Client: An arginine on a helix, with tyrosine and tryptophan nearby, marks this site on a bacterial protein called Pathogenicity locus.

The target sequence is: MNTSMQELQTIPGVGKSIARDLLDLGIRHVRDLTGRDPERLYHKLSVLRGMHIDRCVLYTFRCSVYYASRKKHDPALLKWWNWKDDKIGKTGRPSAGATTVQQRQESRPDPMGSPSWKGKS

The starting nanobody is: QVQLAESGGGLVQPGGSLRLSCSASGGIFSIFDMGWYRQAPGKQRELVASIFIITGGGTNYADSVKGRFTISRDNVEKRVYLEMNNLKPEDTAVYYCNAFTARGEYWGQGTQVTVSS

How do they meet?

Consultant: Every structure and effect on binding here comes from computation, not experiment. Numbering is sequential along each chain, not by an antibody scheme, and substitutions always refer to the binder.

That arginine, target Arg70, forms salt bridges with binder Asp33 and Glu105 and a hydrogen bond with binder Asn98. The binder's Phe100 lies against it, while its Phe32 covers target Leu77, Trp83 and Ile88. Each candidate is built on the reference, the best design so far.

Client: Would Asp33Gly+Phe52Leu+Arg103Asn be expected to raise or lower binding?

Consultant: Lower it sharply, most likely. Binder Asp33 and Arg103 lose the charges that pair with target Arg70 and Asp37, and the ring against target His73 and Asp74 goes too. The candidate cannot be placed reliably, so its new contacts are unknown.

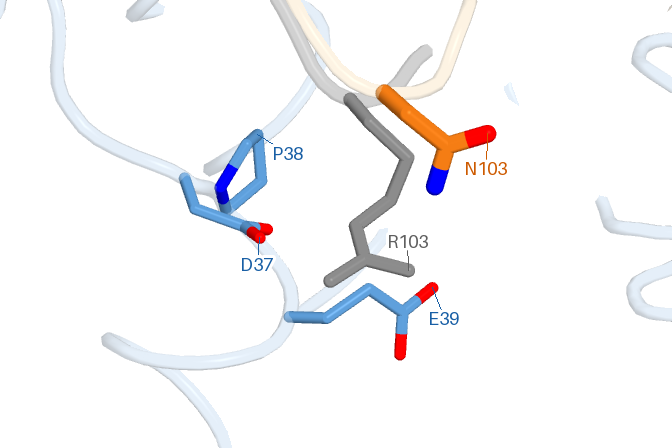
Arg103Asn overlaid on the earlier pose, with the old side chain gray, the new one orange, and target Asp37, Pro38 and Glu39 blue. Only one of the repeated predictions is pictured each time, with dashes for its possible hydrogen bonds; the text counts only contacts that most of the models share.

Client: Gain, loss or no change from Thr101Asn+Arg103Tyr+Glu105Thr?

Consultant: A large predicted loss, with no dependable pose. Binder Thr101 only grazes target Trp83, so removing the salt bridges to target Asp37 and Arg70 seems the likelier cause.

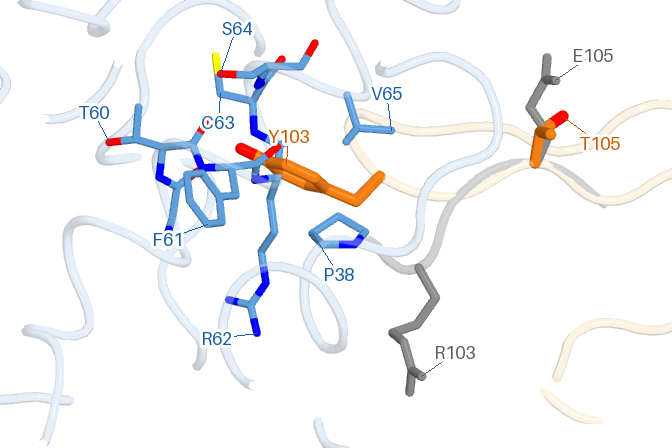
Arg103Tyr+Glu105Thr overlaid on the earlier pose, near target Pro38, Arg62 and Val65.

Client: How does Phe29Leu+Asn98Ser+Thr101Ser change predicted affinity?

Consultant: Probably lowers it greatly. In the reference, binder Phe29 rests on target Ile88, and binder Asn98 bonds to target Arg70. Serine may be too short for that hydrogen bond, but the new arrangement is too uncertain to tell.

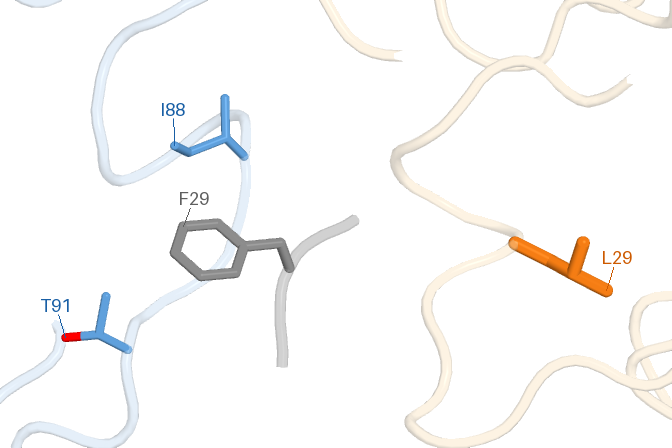
Phe29Leu overlaid on the earlier pose, near target Ile88 and Thr91.

Client: Which direction does modelled affinity move with Ile28Thr+Phe100Leu+Ala102Ser?

Consultant: Upward, by prediction, making this the reference. Binder Thr28 lets go of target Lys90, and binder Leu100 keeps target Tyr66, Ser69 and Arg70 but loses Val65 and Trp83. Binder Ser102 leaves target Ile88 to skim Asp37, Pro38 and Glu39.

The pose shifts, bringing binder Phe32 onto target Arg62 and binder Phe52 onto target Tyr66 and Leu77. That fresh packing may outweigh the losses.

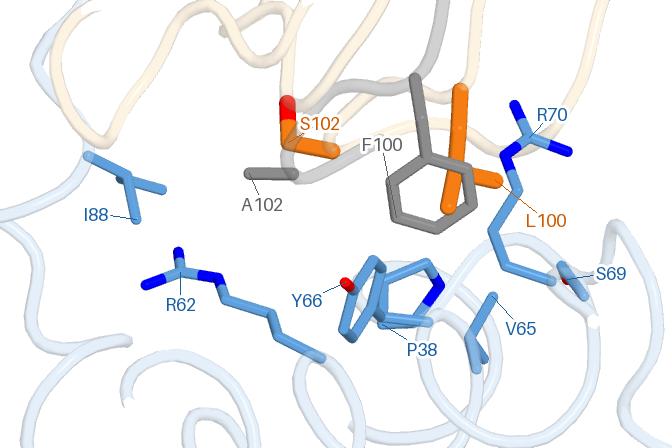
Phe100Leu+Ala102Ser beside target Pro38, Tyr66, Arg70 and Ile88.

Client: Is Ser30Met+Asp33Asn+Ser102Ala a help, a hindrance or neither?

Consultant: A major hindrance, as modelled, with no trustworthy pose. Methionine lacks the hydroxyl of binder Ser30, which bonds to the backbone of target Gly89. Asparagine keeps aspartate's shape but cannot form its salt bridge with target Arg70.

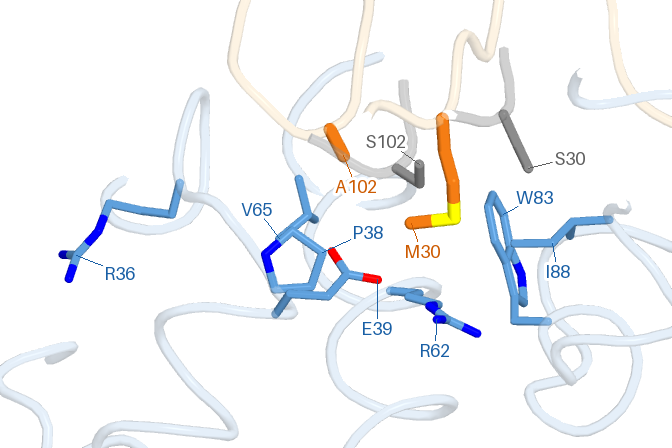
Ser30Met+Ser102Ala beside target Pro38, Glu39, Trp83 and Ile88.

Client: Is Ala99Gln+Leu100Trp+Arg103Lys predicted to raise or lower binding?

Consultant: Lower it considerably, most likely. Glutamine and tryptophan add bulk beside target Arg70, while lysine keeps the charge facing target Asp37 but alters its geometry. Crowding is plausible, though no reliable structure supports it.

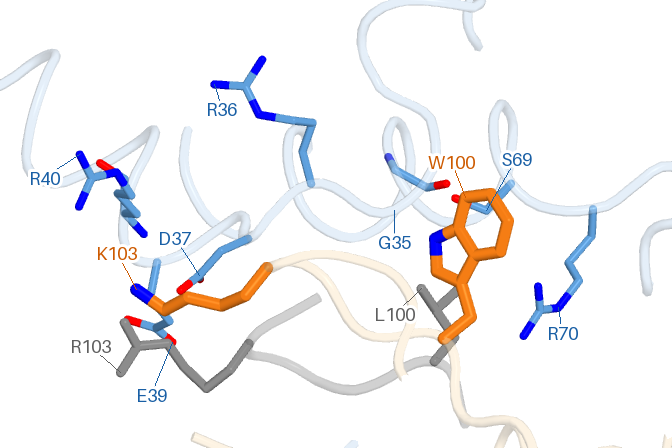
Leu100Trp+Arg103Lys overlaid on the earlier pose, near target Asp37, Glu39 and Arg70.

Client: Gain, loss or no change from Phe32Met+Phe52Thr+Asn98Ile?

Consultant: A heavy computed loss, leaving the placement unresolved. The rings against target Trp83 and Tyr66 disappear, and isoleucine's side chain cannot hydrogen-bond to target Arg70. Any of these could be responsible.

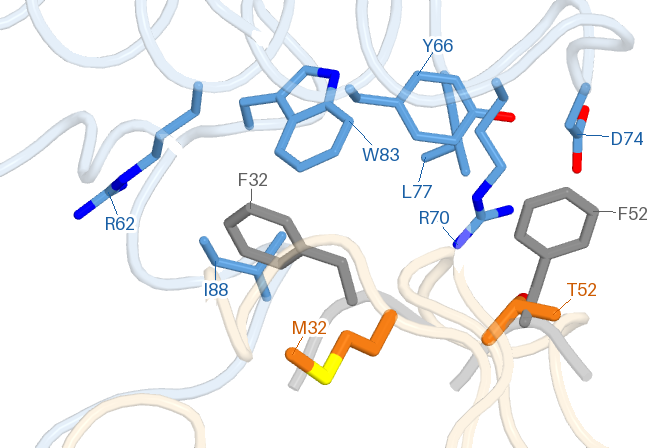
Phe32Met+Phe52Thr beside target Tyr66, Leu77, Trp83 and Ile88.

Client: What does Ser30Lys+Gly57Asp+Leu100Phe+Ser102Ala do to computed affinity?

Consultant: Probably raises it, and this becomes the reference. Restored binder Phe100 regains target Val65 and Trp83, and binder Ala102 returns to target Ile88. Binder Lys30 trades serine's hydrogen bond to target Gly89 for bonds to the backbone of target Lys87 and Ile88. Binder Asp57 makes no lasting contact.

The pose shifts again, giving up the earlier packing gains but settling binder Phe29 on target Ile88 and Lys90. Fuller hydrophobic coverage may help, though no substitution is isolated.

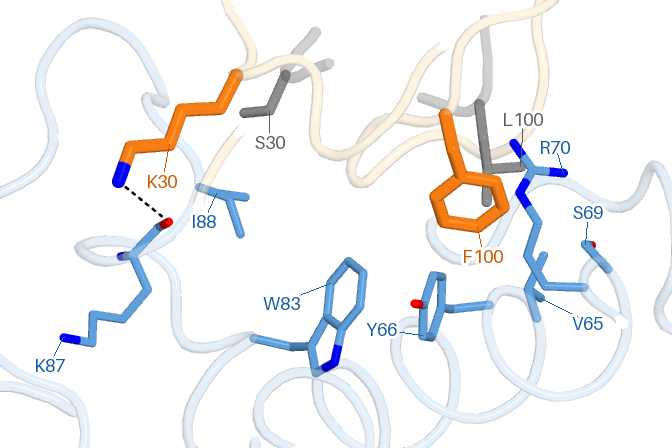
Ser30Lys+Leu100Phe beside target Val65, Trp83, Lys87 and Ile88.

Client: Which way is affinity expected to go with Phe52Asn+Thr55Arg+Glu105Leu?

Consultant: Steeply downward, in the prediction. Binder Asn52 swaps ring packing for a hydrogen bond to target Asp74, while binder Arg55 loses threonine's bond to that residue. Binder Leu105 still meets target Ser69 but cannot pair with Arg70, which also loses binder Phe100 as the pose shifts. Stripping that arginine of partners may be costly.

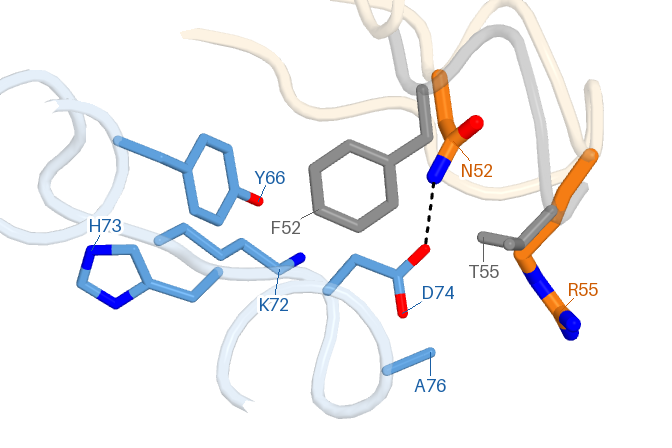
Phe52Asn+Thr55Arg beside target Lys72, His73 and Asp74.

Client: What is your verdict on Phe29Leu+Ile54His+Gly56Ser?

Consultant: A predicted help, carried forward as the reference. Binder Leu29 only brushes target Ile88 and Lys90, where phenylalanine packs closely, and binder positions 54 and 56 have no steady contact before or after. Binder Ala102 picks up target Arg62, but the contacts do not really explain the gain.

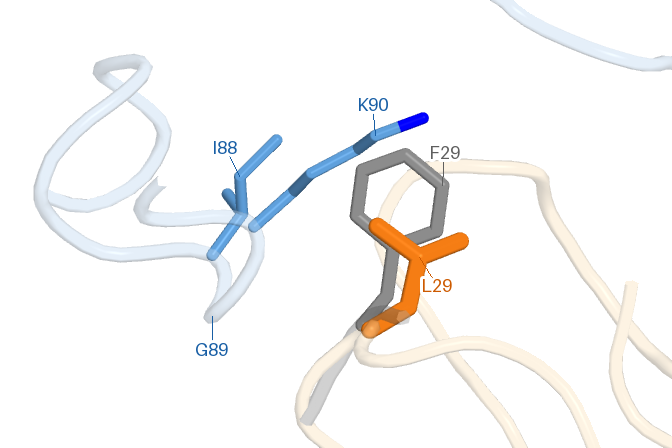
Phe29Leu beside target Ile88, Gly89 and Lys90.

Client: Would Leu29Phe+Asp33Leu+Phe100Val+Arg103Trp be expected to raise or lower binding?

Consultant: Lower it greatly, most likely, and no convincing pose emerges. Hydrophobic residues replace the charged partners of target Arg70 and Asp37 at binder positions 33 and 103. Valine is also probably too small to span the target surface from Val65 to Trp83.

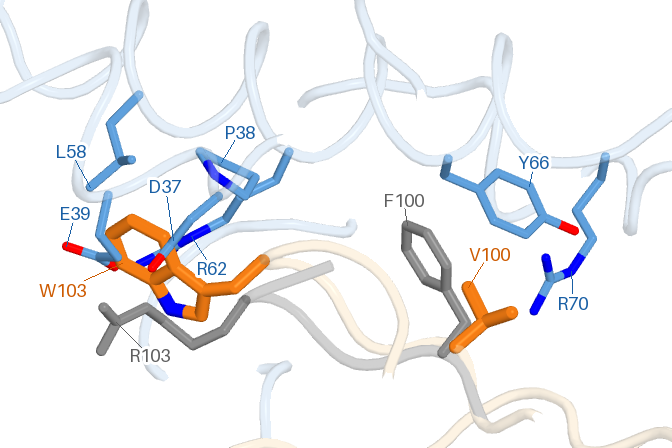
Phe100Val+Arg103Trp overlaid on the earlier pose, near target Asp37, Tyr66 and Arg70.

Client: Gain, loss or no change from Leu29Val+Phe32Val+Asp33Glu+Phe52Tyr?

Consultant: A large modelled loss. Binder Glu33 keeps the bridge to target Arg70 and bonds to Tyr66, and binder Tyr52 bonds to the backbone of target His73. But binder Val29 loses touch, and Val32 holds target Leu77 without Trp83 or Ile88. Extra hydrogen bonds apparently fail to repay the lost packing.

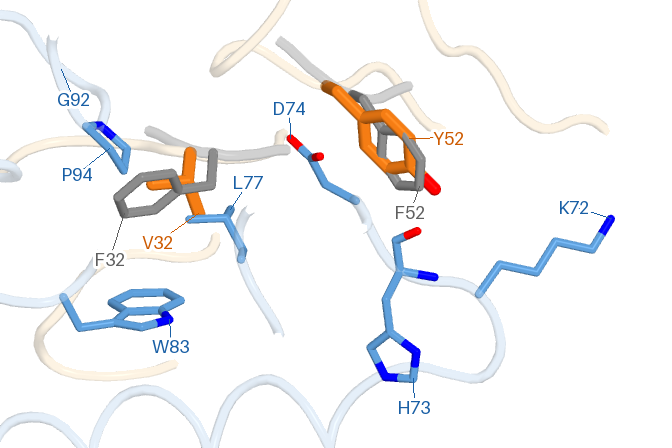
Phe32Val+Phe52Tyr beside target His73, Leu77 and Trp83.

Client: How does Thr28Asp+Phe100Leu+Ala102Asp+Arg103Gly change modelled affinity?

Consultant: Probably lowers it severely, with the new contacts undetermined. Binder Leu100 appears in an earlier improvement, so suspicion falls more on placing a charge beside target Ile88 and deleting the bridge to target Asp37.

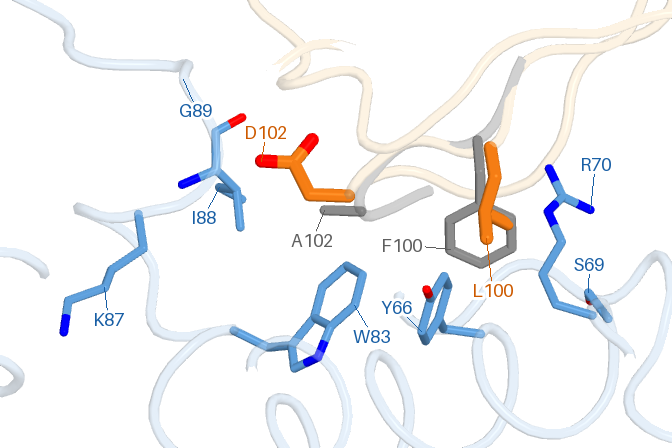
Phe100Leu+Ala102Asp overlaid on the earlier pose, near target Tyr66, Trp83 and Ile88.

Client: Where does predicted affinity move with Lys30Ser+Phe32Ile+Thr55Arg?

Consultant: Far downward, as computed. Binder Ser30 loses the backbone bond to target Ile88, and binder Ile32 retains only target Trp83. Binder Arg55 gains a salt bridge with target Asp74, which seemingly cannot offset the thinner hydrophobic contact.

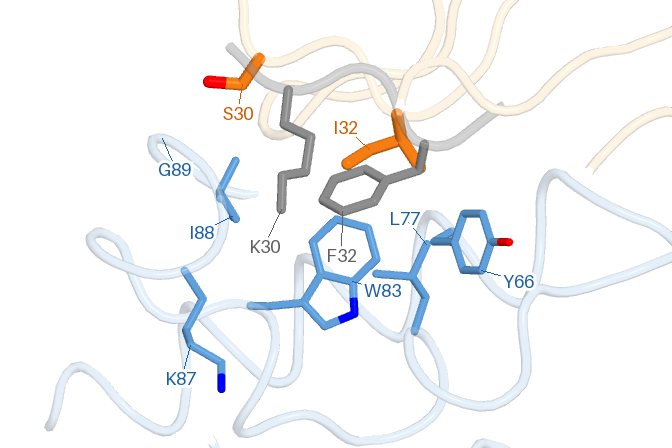
Lys30Ser+Phe32Ile beside target Leu77, Trp83 and Ile88.

Client: Does Asp33Tyr+Phe100Met+Thr101Leu help, hinder or do neither?

Consultant: It is predicted to hinder badly. The nanobody sits differently, with its Tyr33 meeting target Asp74 and Leu77 instead of Arg70. Binder Met100 keeps only target Tyr66, and binder Leu101 has no stable partner. This suggests that the original residues help set the orientation.

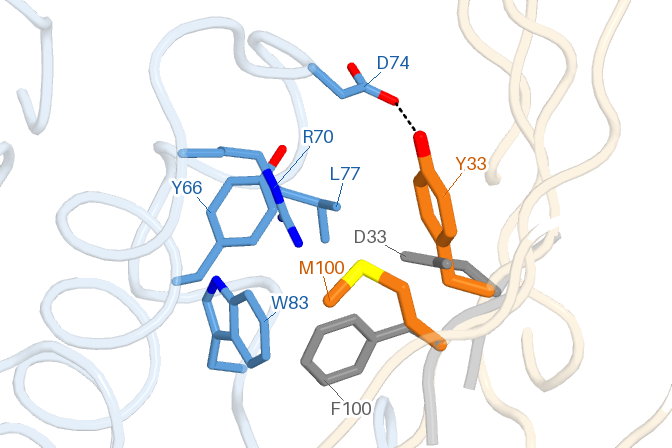
Asp33Tyr+Phe100Met, with the old binder overlaid on the new pose, near target Tyr66, Arg70 and Asp74.

Client: Is Lys30Ser+Asp33Glu+His54Val expected to raise or lower binding?

Consultant: Lower it markedly, most likely. Binder Ser30 still bonds to target Ile88, though no longer backbone to backbone, binder Glu33 keeps its salt bridge, and binder Val54 reaches target Arg93 and Pro94. Packing on target His73 and Ser69 lapses. The longer acid may disturb the fit, but these changes hardly explain so large a drop.

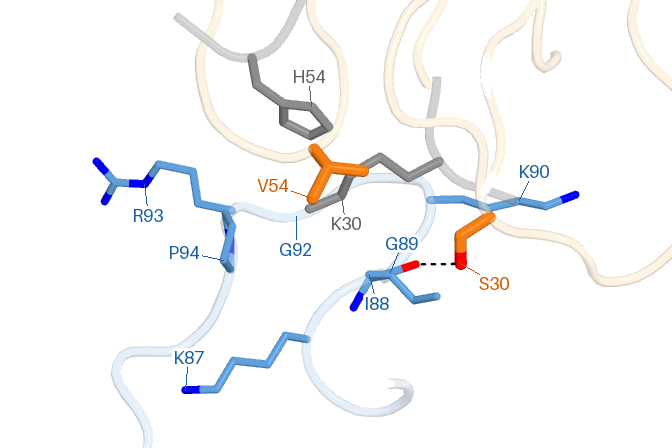
Lys30Ser+His54Val beside target Ile88, Arg93 and Pro94.

Client: Gain, loss or no change from Thr28Pro+Leu29Arg+Phe52Met+Phe100Val?

Consultant: A large expected loss, without a credible pose. Binder positions 28 and 29 make only glancing contact in the reference, so losing the rings against target His73 and Tyr66 seems more important, although proline could also distort the loop.

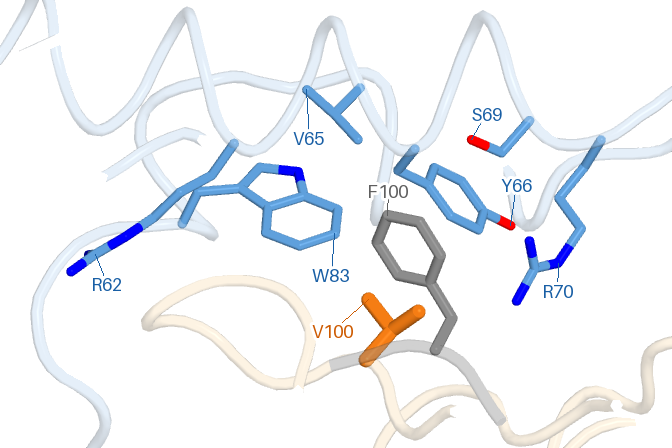
Phe100Val beside target Val65, Tyr66, Arg70 and Trp83.

Client: How does computed affinity respond to Leu29Met+Phe32Trp+Phe52Asn?

Consultant: It probably falls a long way. Binder Met29 stays peripheral, and Trp32 keeps phenylalanine's partners, but binder Asn52 leaves target His73 and scarcely reaches Asp74. The pose shifts, parting binder Asn60 from target Lys72. Either the missing ring or the bulkier one could be to blame.

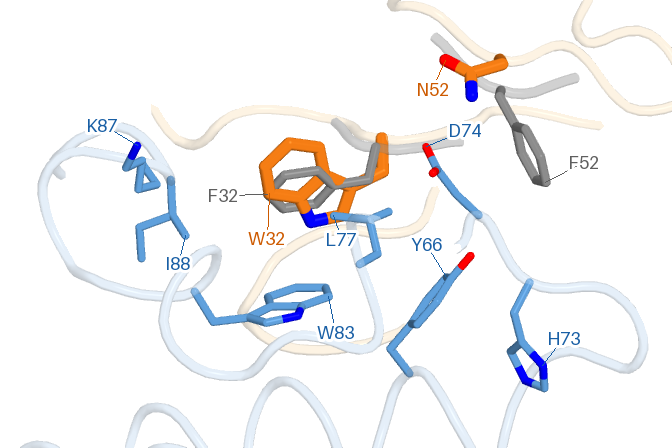
Phe32Trp+Phe52Asn beside target His73, Asp74, Leu77 and Trp83.

Client: Which direction does modelled affinity take with Thr28Ser+Leu29Gln+Phe100Tyr?

Consultant: Sharply downward, by prediction. Binder Ser28 and Gln29 have little or no contact. Binder Tyr100 bonds to the backbone of target Tyr66 but loses Val65 and Ser69, and neighboring binder residues lose packing too. Accommodating the hydroxyl may displace that loop.

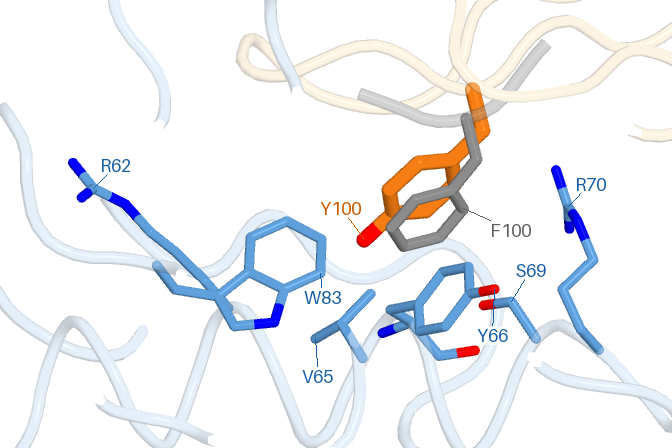
Phe100Tyr beside target Val65, Tyr66, Ser69 and Trp83.

Client: Which design comes out best?

Consultant: The one carrying Ile28Thr+Phe29Leu+Ser30Lys+Ile54His+Gly56Ser+Gly57Asp, which has a confidently modelled interface and is predicted to bind far better than the start.

Its sequence is: QVQLAESGGGLVQPGGSLRLSCSASGGTLKIFDMGWYRQAPGKQRELVASIFIHTSDGTNYADSVKGRFTISRDNVEKRVYLEMNNLKPEDTAVYYCNAFTARGEYWGQGTQVTVSS

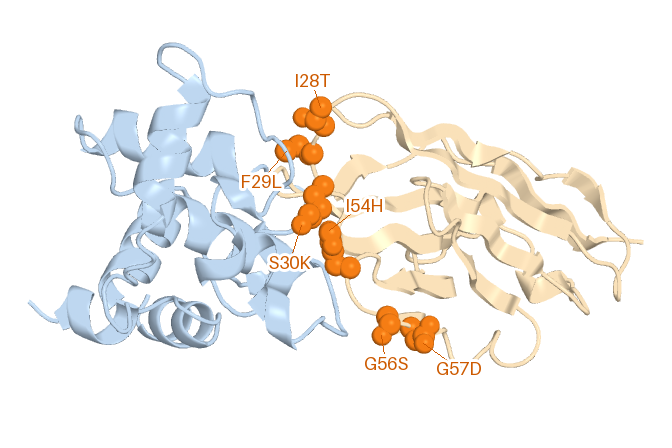
The whole final complex, with the target pale blue, the binder pale orange, and side chains that differ from the start as orange spheres.

Client: What does this target want from a binder?

Consultant: The predictions favor polar partners around target Arg70: binder Asp33, Asn98 and Glu105. They also favor binder Arg103 opposite target Asp37, and a backbone hydrogen bond between binder Lys30 and target Ile88.

For packing, they favor phenylalanine at binder position 32 against target Leu77, Trp83 and Ile88, at 52 against target His73 and Asp74, and at 100 across the helix bearing target Arg70. Leucine at 100 works in one shifted pose, and binder position 102 stays small in every improvement.

The retained substitutions mostly lie at the interface's edge, which looks like the safer place to vary. Because substitutions always come in groups, individual preferences remain inferences. Still, the predictions argue against neutralizing the salt bridges, lengthening binder Asp33, or giving up close aromatic packing for an extra polar bond.